Client: Which residue stands out at this site?

Consultant: A tyrosine on one of the target's helices, which several binder side chains gather around. The target is the beta domain region of a polymerase from the Microgenomates group. All structures and binding changes here are computed, not measured.

Client: The target sequence is: MRAVDKEEIKKRITENKDKLREFGVTKIGVFGSYVRNEQKKDSDIDLLVNFEEGKKTYRNFYNLAAFAEEVLGAEVDLLTPQSVSPYILPHIEKDIDYVQITN

The starting minibinder is: SEEELARFLRLAVRVMRSFLDTFGTPENREAAERIVDRARAIARQERPDYARFAEIMYEFRDLFEPYDPGMVEHFERTIEEFR

Folding the sequences together gives this model.
Amino acid sequence: MRAVDKEEIKKRITENKDKLREFGVTKIGVFGSYVRNEQKKDSDIDLLVNFEEGKKTYRNFYNLAAFAEEVLGAEVDLLTPQSVSPYILPHIEKDIDYVQITN
Amino acid sequence: SEEELARFLRLAVRVMRSFLDTFGTPENREAAERIVDRARAIARQERPDYARFAEIMYEFRDLFEPYDPGMVEHFERTIEEFR
Repeated sequence: MRAVDKEEIKKRITENKDKLREFGVTKIGVFGSYVRNEQKKDSDIDLLVNFEEGKKTYRNFYNLAAFAEEVLGAEVDLLTPQSVSPYILPHIEKDIDYVQITN
Repeated sequence: SEEELARFLRLAVRVMRSFLDTFGTPENREAAERIVDRARAIARQERPDYARFAEIMYEFRDLFEPYDPGMVEHFERTIEEFR
């Protein structure tokens, strides 16, 4: 079932913290159109993901993306701080709604 | 099922893009972009050439091996399931 807004996205992420932790995720946030409430019904969900040291592996990227698409009911785009230009990242972080997965 | 495998391939391509965006360098970006484009073309086929897709995954691994030497193991197991 497709998540319709950022608050539902955050809720589902929070409900699934244990699984996300298995993939090495330390925190995860929604940004892009969902953060600004500008999403259209076909919008991908943009997720900015931080991983534990040594956990940025293809397997973890894949398992996270597959799980997130299943849970959120929409296609997701996974970004890391390293994948985002230094000129764009501050703008994303200003509006992002993070969920902390590990303390 | 064919639907599950098609979803697997499409998702694999999107994840290759994410991985490239995370670890890409000026030296490998053009080659990595071409590999992702070829993988996407296979994933869009009505009956994807899974053997060719696996070969493309090995090429992708070779570009990024220092960052994730075990990259393709999970992919290979899933493809074997559908053969």

How do they meet?

Consultant: The binder's first helix lies across the target's Tyr58, that tyrosine, along with Phe61 and Tyr62. A binder loop and the fourth helix also approach Tyr58. Each mutant edits the current lead, initially this starting design.

Client: Binder Asp21 grazes target Gln82 and Ser83, and Met57 rests on target Tyr58. Estimate whether p.Asp21Pro with p.Met57His improves, impairs or maintains binding.

Consultant: Likely impairs it greatly. Pro21 meets Ser83, but His57 hardly reaches Tyr58, and binder residues 12, 15 and 18 lose contacts. Proline may distort the first helix, though the edits aren't separated.

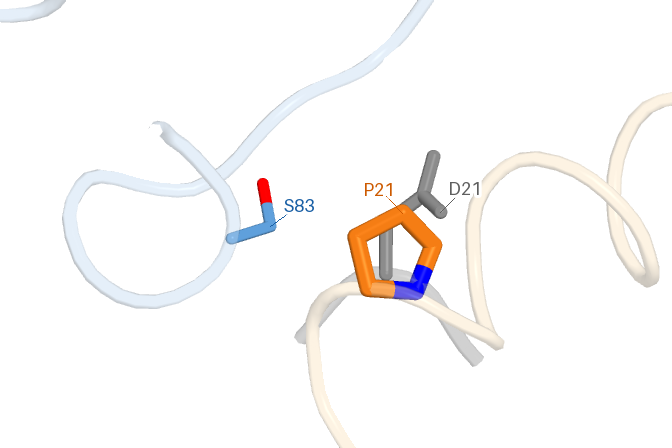
Edit p.Asp21Pro beside Ser83, with the old side chain gray, the new orange and target residues blue. Only one of the repeated predictions is pictured each time, with dashes for its possible hydrogen bonds; the discussion ignores those that don't recur across predictions.

Client: Arg14 forms salt bridges with target Asp44, Glu69, Glu75 and Asp77, while Val15 sits against Tyr58, Phe61 and Tyr62. Evaluate p.Arg14Glu with p.Val15Gln: better, worse or equivalent?

Consultant: A far worse predicted binder, with no reliable placement. Presumably the acidic patch repels glutamate, and polar glutamine suits the aromatic rings poorly.

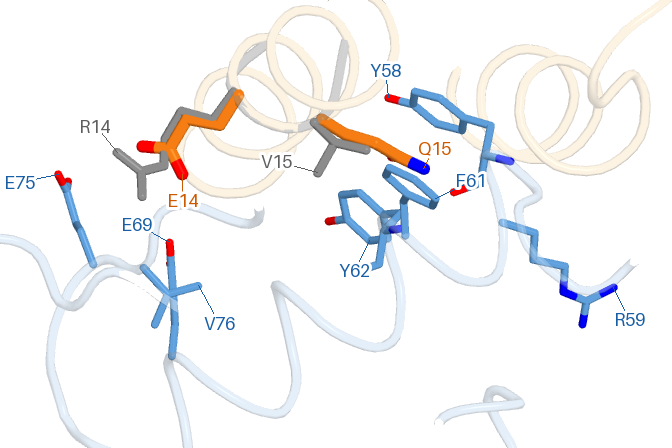
Edits p.Arg14Glu and p.Val15Gln on the earlier pose, near target Tyr58, Phe61, Tyr62, Glu69 and Glu75.

Client: Phe8 leans on target Tyr62, and Met71 on Tyr58. Is the mutant with p.Phe8Leu and p.Met71Arg going to bind worse?

Consultant: Yes, worse in the prediction. Both new side chains only brush their tyrosines, and binder Asp68 loses its hold on target Thr57 and Tyr58. Poorer covering of the rings is a plausible cause.

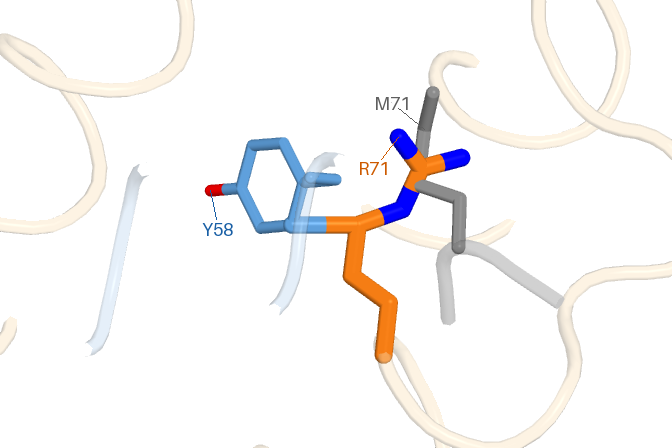
Edit p.Met71Arg beside target Tyr58.

Client: Arg7 skims target Glu69, Phe8 covers Tyr62, and Ser18 and Asp68 hydrogen-bond to the target backbone at Leu78 and Tyr58, respectively. If p.Arg7His, p.Phe8Val, p.Ser18Glu and p.Asp68Ala were the only differences, would binding remain the same?

Consultant: No, it is predicted to fall sharply, leaving no dependable pose. Losing those backbone bonds could explain it, but blame can't be apportioned.

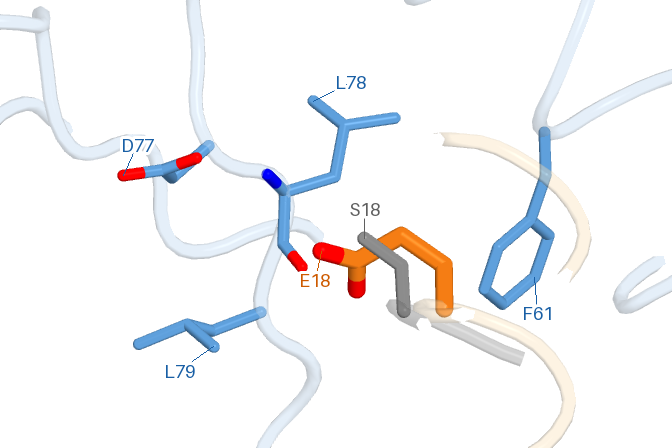
Edit p.Ser18Glu on the earlier pose, near target Phe61, Asp77, Leu78 and Leu79.

Client: Thr78, on the binder's fourth helix, has no steady target contact. What is your estimate for p.Thr78Leu?

Consultant: It likely improves binding, and this becomes the current lead. The leucine reaches target Tyr62, probably because a longer, nonpolar side chain can bury more of the ring.

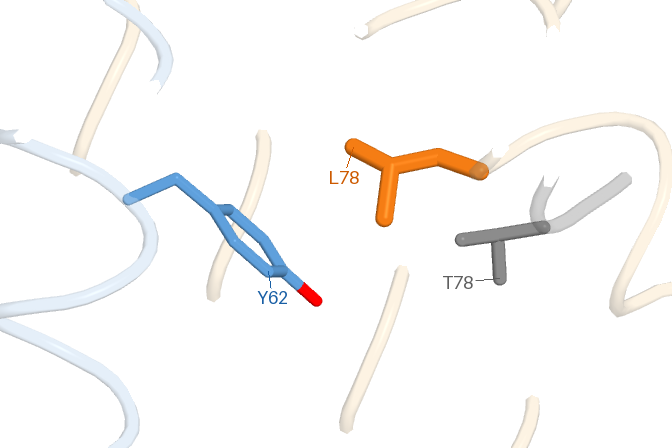
Edit p.Thr78Leu beside target Tyr62.

Client: Ala12 hydrogen-bonds through its backbone to target Tyr58, while Ala51, on the third helix, has no steady contact. Evaluate p.Ala12Val with p.Ala51Asp.

Consultant: A better predicted binder, so both are carried forward. Val12 keeps the bond and Asp51 stays off the target, so the contacts don't explain the gain.

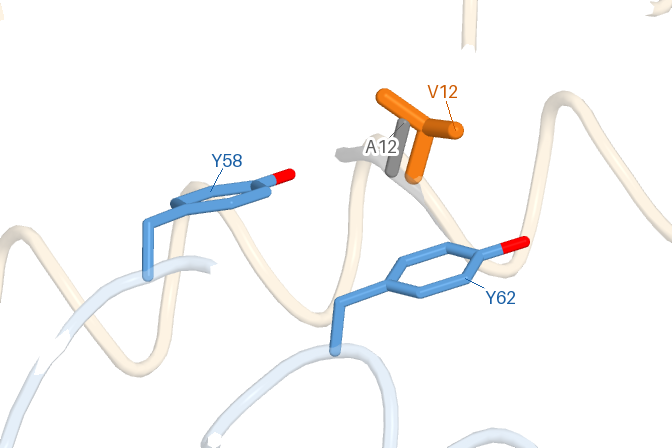
Edit p.Ala12Val near target Tyr58 and Tyr62.

Client: The loop's Asp68 touches target Thr57 and bonds to the Tyr58 backbone. Will p.Asp68Lys alone bind worse?

Consultant: Yes, far worse as modelled, with no credible pose. A short carboxylate can accept a backbone amide's hydrogen bond, which lysine's side chain cannot. Its positive charge may also sit badly near target Arg59.

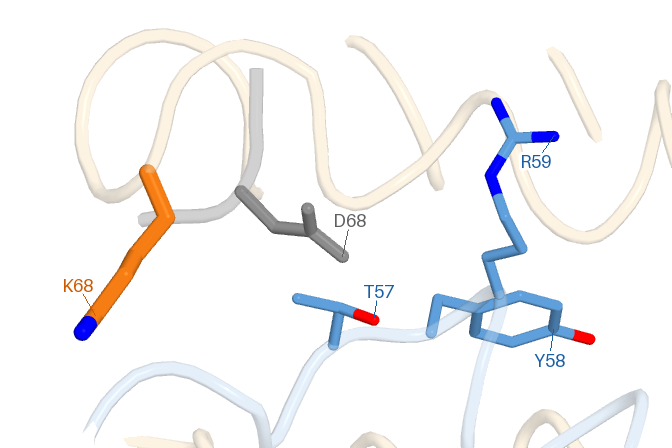
Edit p.Asp68Lys on the earlier pose, near target Thr57, Tyr58 and Arg59.

Client: Leu11 lies on target Tyr62, Ala65 and Ala66. Thr22 touches Phe61 and hydrogen-bonds to Thr80, Met16 grazes Tyr58, and Phe75 presses against it. With only p.Leu11Asp, p.Met16Leu, p.Thr22Leu and p.Phe75Met, would binding hold steady?

Consultant: No, a steep drop is predicted, and the placement becomes uncertain. Burying a charge on a nonpolar patch and removing threonine's hydroxyl are both suspects.

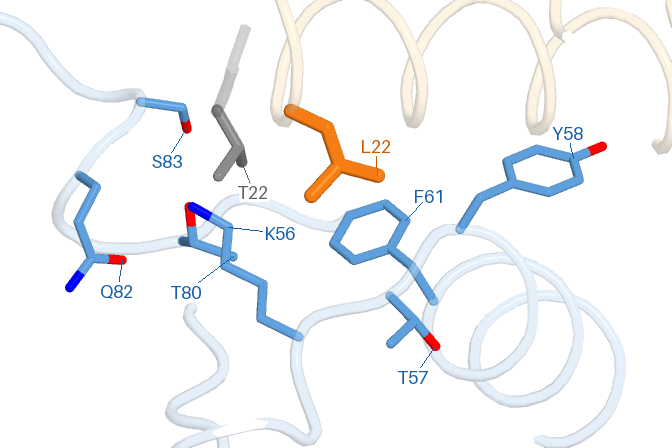
Edit p.Thr22Leu among target Lys56, Phe61, Thr80 and their neighbors.

Client: Met71 rests on target Tyr58. Estimate the effect of p.Met71Leu.

Consultant: It likely maintains binding, and the current lead stays. Leucine still covers Tyr58, and binder Thr22 adds a backbone hydrogen bond to target Gln82. Another nonpolar side chain of similar size apparently serves.

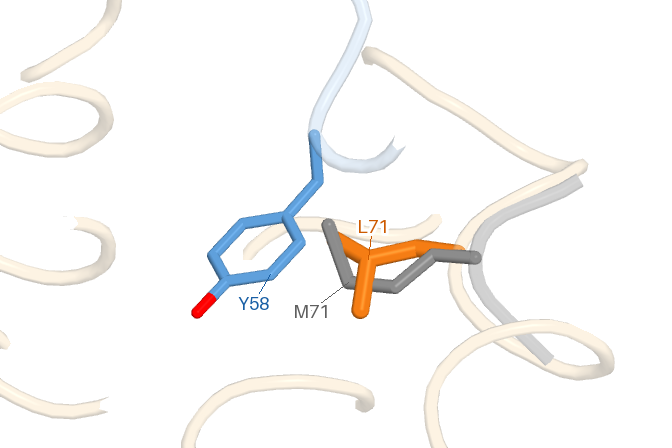
Edit p.Met71Leu beside target Tyr58.

Client: Binder Leu11 and Leu78 both contact target Tyr62, Met16 skims Tyr58, and Phe23 meets Lys56. Evaluate p.Leu11Asp, p.Met16Lys, p.Phe23Met and p.Leu78Arg together.

Consultant: A much worse predicted binder, without a trustworthy pose. Charges replacing nonpolar groups around the tyrosines probably cost too much to bury, though no edit is isolated.

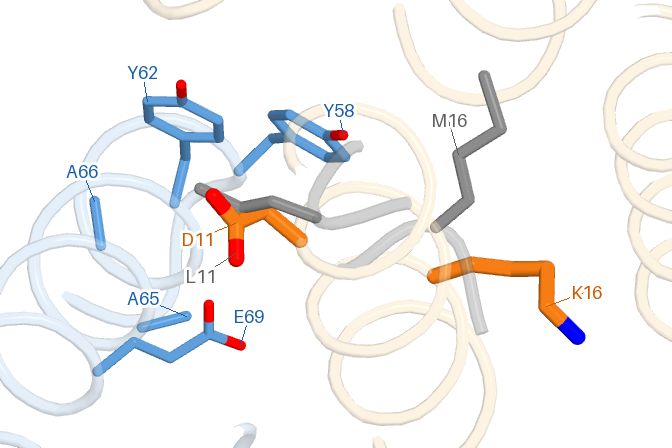
Edits p.Leu11Asp and p.Met16Lys on the earlier pose, near target Tyr58, Tyr62, Ala65 and Ala66.

Client: Ile79, on the fourth helix, makes no lasting target contact. Is p.Ile79Val going to bind worse?

Consultant: No, about equally by prediction, and it isn't kept. Valine also stays clear, so trimming here seems harmless. The bond from Thr22 to target Gln82 appears again, without evident benefit.

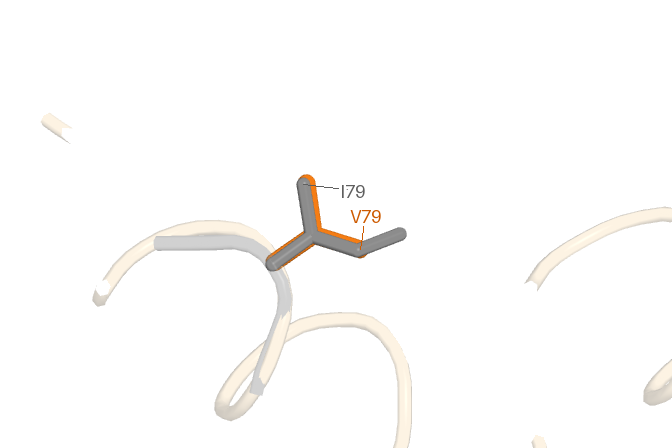
Edit p.Ile79Val, with no target residue close enough to draw.

Client: Arg10 pairs with target Glu75, Ser18 and Asp68 bond to the target backbone, and Phe75 covers Tyr58. Would binding remain the same with just p.Arg10Lys, p.Ser18Lys, p.Asp68Glu and p.Phe75Leu?

Consultant: No, it is expected to decrease greatly, with no convincing pose. Positions 10 and 68 keep their charges, but the longer side chains at 18 and 68 may not fit against the backbone.

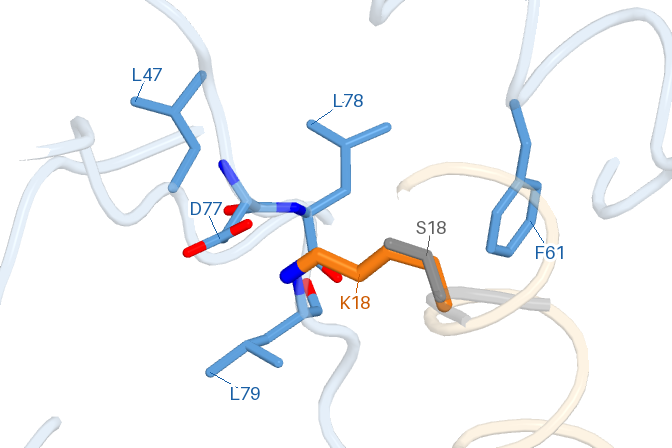
Edit p.Ser18Lys on the earlier pose, near target Phe61, Asp77, Leu78 and Leu79.

Client: Phe23 meets target Lys56, while binder Thr25, Val36 and Tyr50 have no steady target contacts. What is your estimate for p.Phe23Leu, p.Thr25Ile, p.Val36Ile and p.Tyr50Val?

Consultant: They likely improve binding, and all enter the current lead. Leu23 only brushes Lys56, which Thr22 now contacts, and the others remain off the target. The binder's own packing may benefit, but the contacts give no clear explanation.

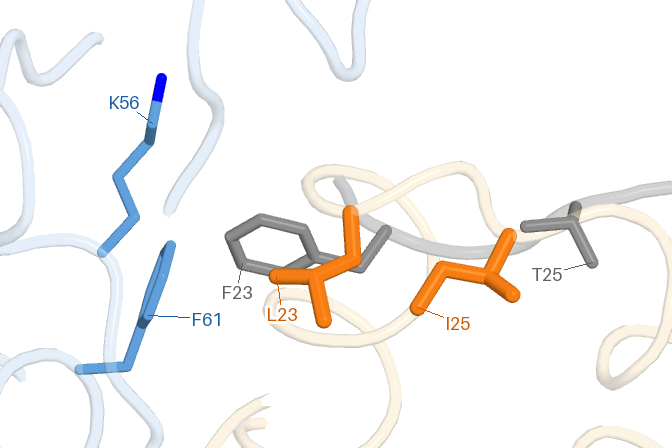
Edits p.Phe23Leu and p.Thr25Ile, with target Lys56 and Phe61.

Client: Leu11 covers target Tyr62, Ala65 and Ala66, Asp68 holds Thr57 and Tyr58, Glu73 grazes Arg59, and Phe75 lies on Tyr58. Evaluate p.Leu11Met, p.Asp68Tyr, p.Glu73Asp and p.Phe75Leu.

Consultant: A far worse predicted binder, in a different pose. Met11 moves to target Phe61, Leu79 and Ser83, Tyr68 and Leu75 merely skim Tyr87 and Ser83, and Asp73 loses contact. Giving up the hold around Tyr58 may let the binder shift.

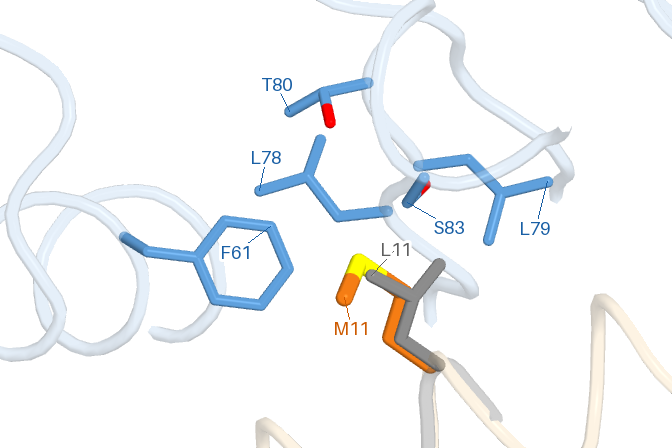
Edit p.Leu11Met near target Phe61, Leu79 and Ser83, with the old binder laid onto the new pose.

Client: Phe19, on the first helix, nestles against target Thr57, Tyr58 and Phe61. Will p.Phe19Ser bind worse?

Consultant: Yes, much worse in the model. Serine still touches both rings but loses Thr57, and probably leaves a gap where phenylalanine was.

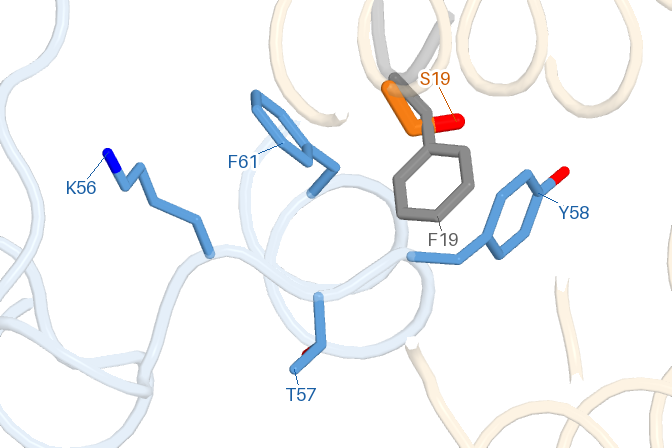
Edit p.Phe19Ser near target Lys56, Thr57, Tyr58 and Phe61.

Client: If p.Phe19Leu, at that same spot, were the only difference from the current lead, would binding remain the same?

Consultant: No, a large decrease is predicted. Leucine keeps phenylalanine's partners and binder Arg7 gains a salt bridge to target Glu69, though Ser18 loses packing against target Leu78. Taken with serine, this suggests the position needs the ring's bulk and flat shape, beyond being nonpolar.

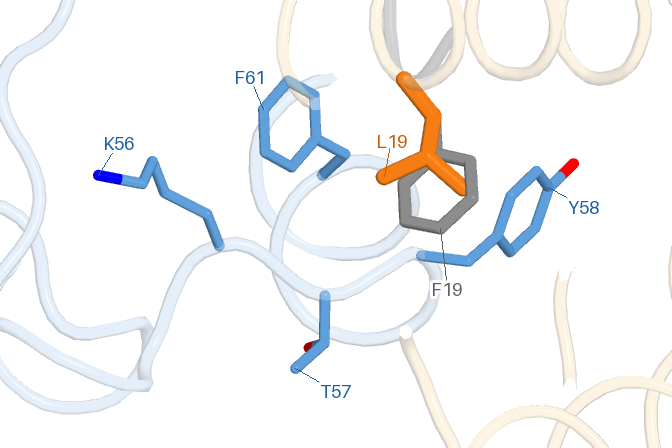
Edit p.Phe19Leu near target Lys56, Thr57, Tyr58 and Phe61.

Client: Which design is best overall?

Consultant: The one carrying p.Ala12Val, p.Phe23Leu, p.Thr25Ile, p.Val36Ile, p.Tyr50Val, p.Ala51Asp and p.Thr78Leu. It is predicted to bind far better than the start, with a confidently modelled interface. Its sequence is: SEEELARFLRLVVRVMRSFLDTLGIPENREAAERIIDRARAIARQERPDVDRFAEIMYEFRDLFEPYDPGMVEHFERLIEEFR

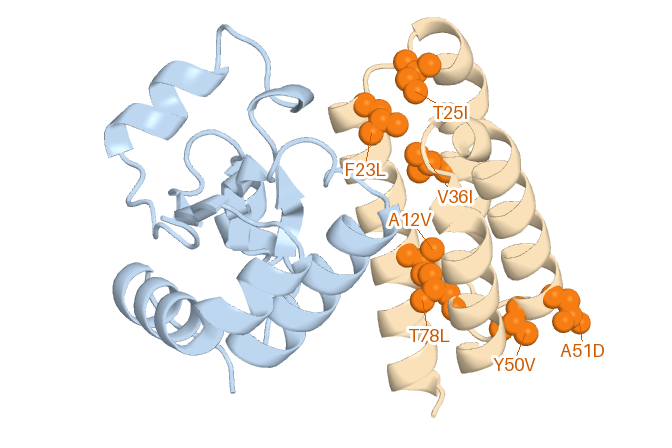
The final complex, target pale blue and binder pale orange, with side chains that differ from the start as orange spheres.

Client: So what does this target want from a binder?

Consultant: The predictions favor nonpolar cover for its Tyr58, Phe61 and Tyr62. In the binder, that means Phe19's ring, Leu11, Val15, Phe75, leucine at 78, and methionine or leucine at 71. Around that core they favor Asp68 and small Ser18 bonding to the target backbone, Thr22 bonding to target Thr80, and Arg10 and Arg14 facing the acidic patch. Single edits support the choices at 19, 68, 71 and 78; the rest depend on contacts and combined edits.

They disfavor shrinking Phe19 or reversing Asp68's charge and, less certainly, charges against the target's rings, long side chains at 18, an acid at 14, or proline within the first helix.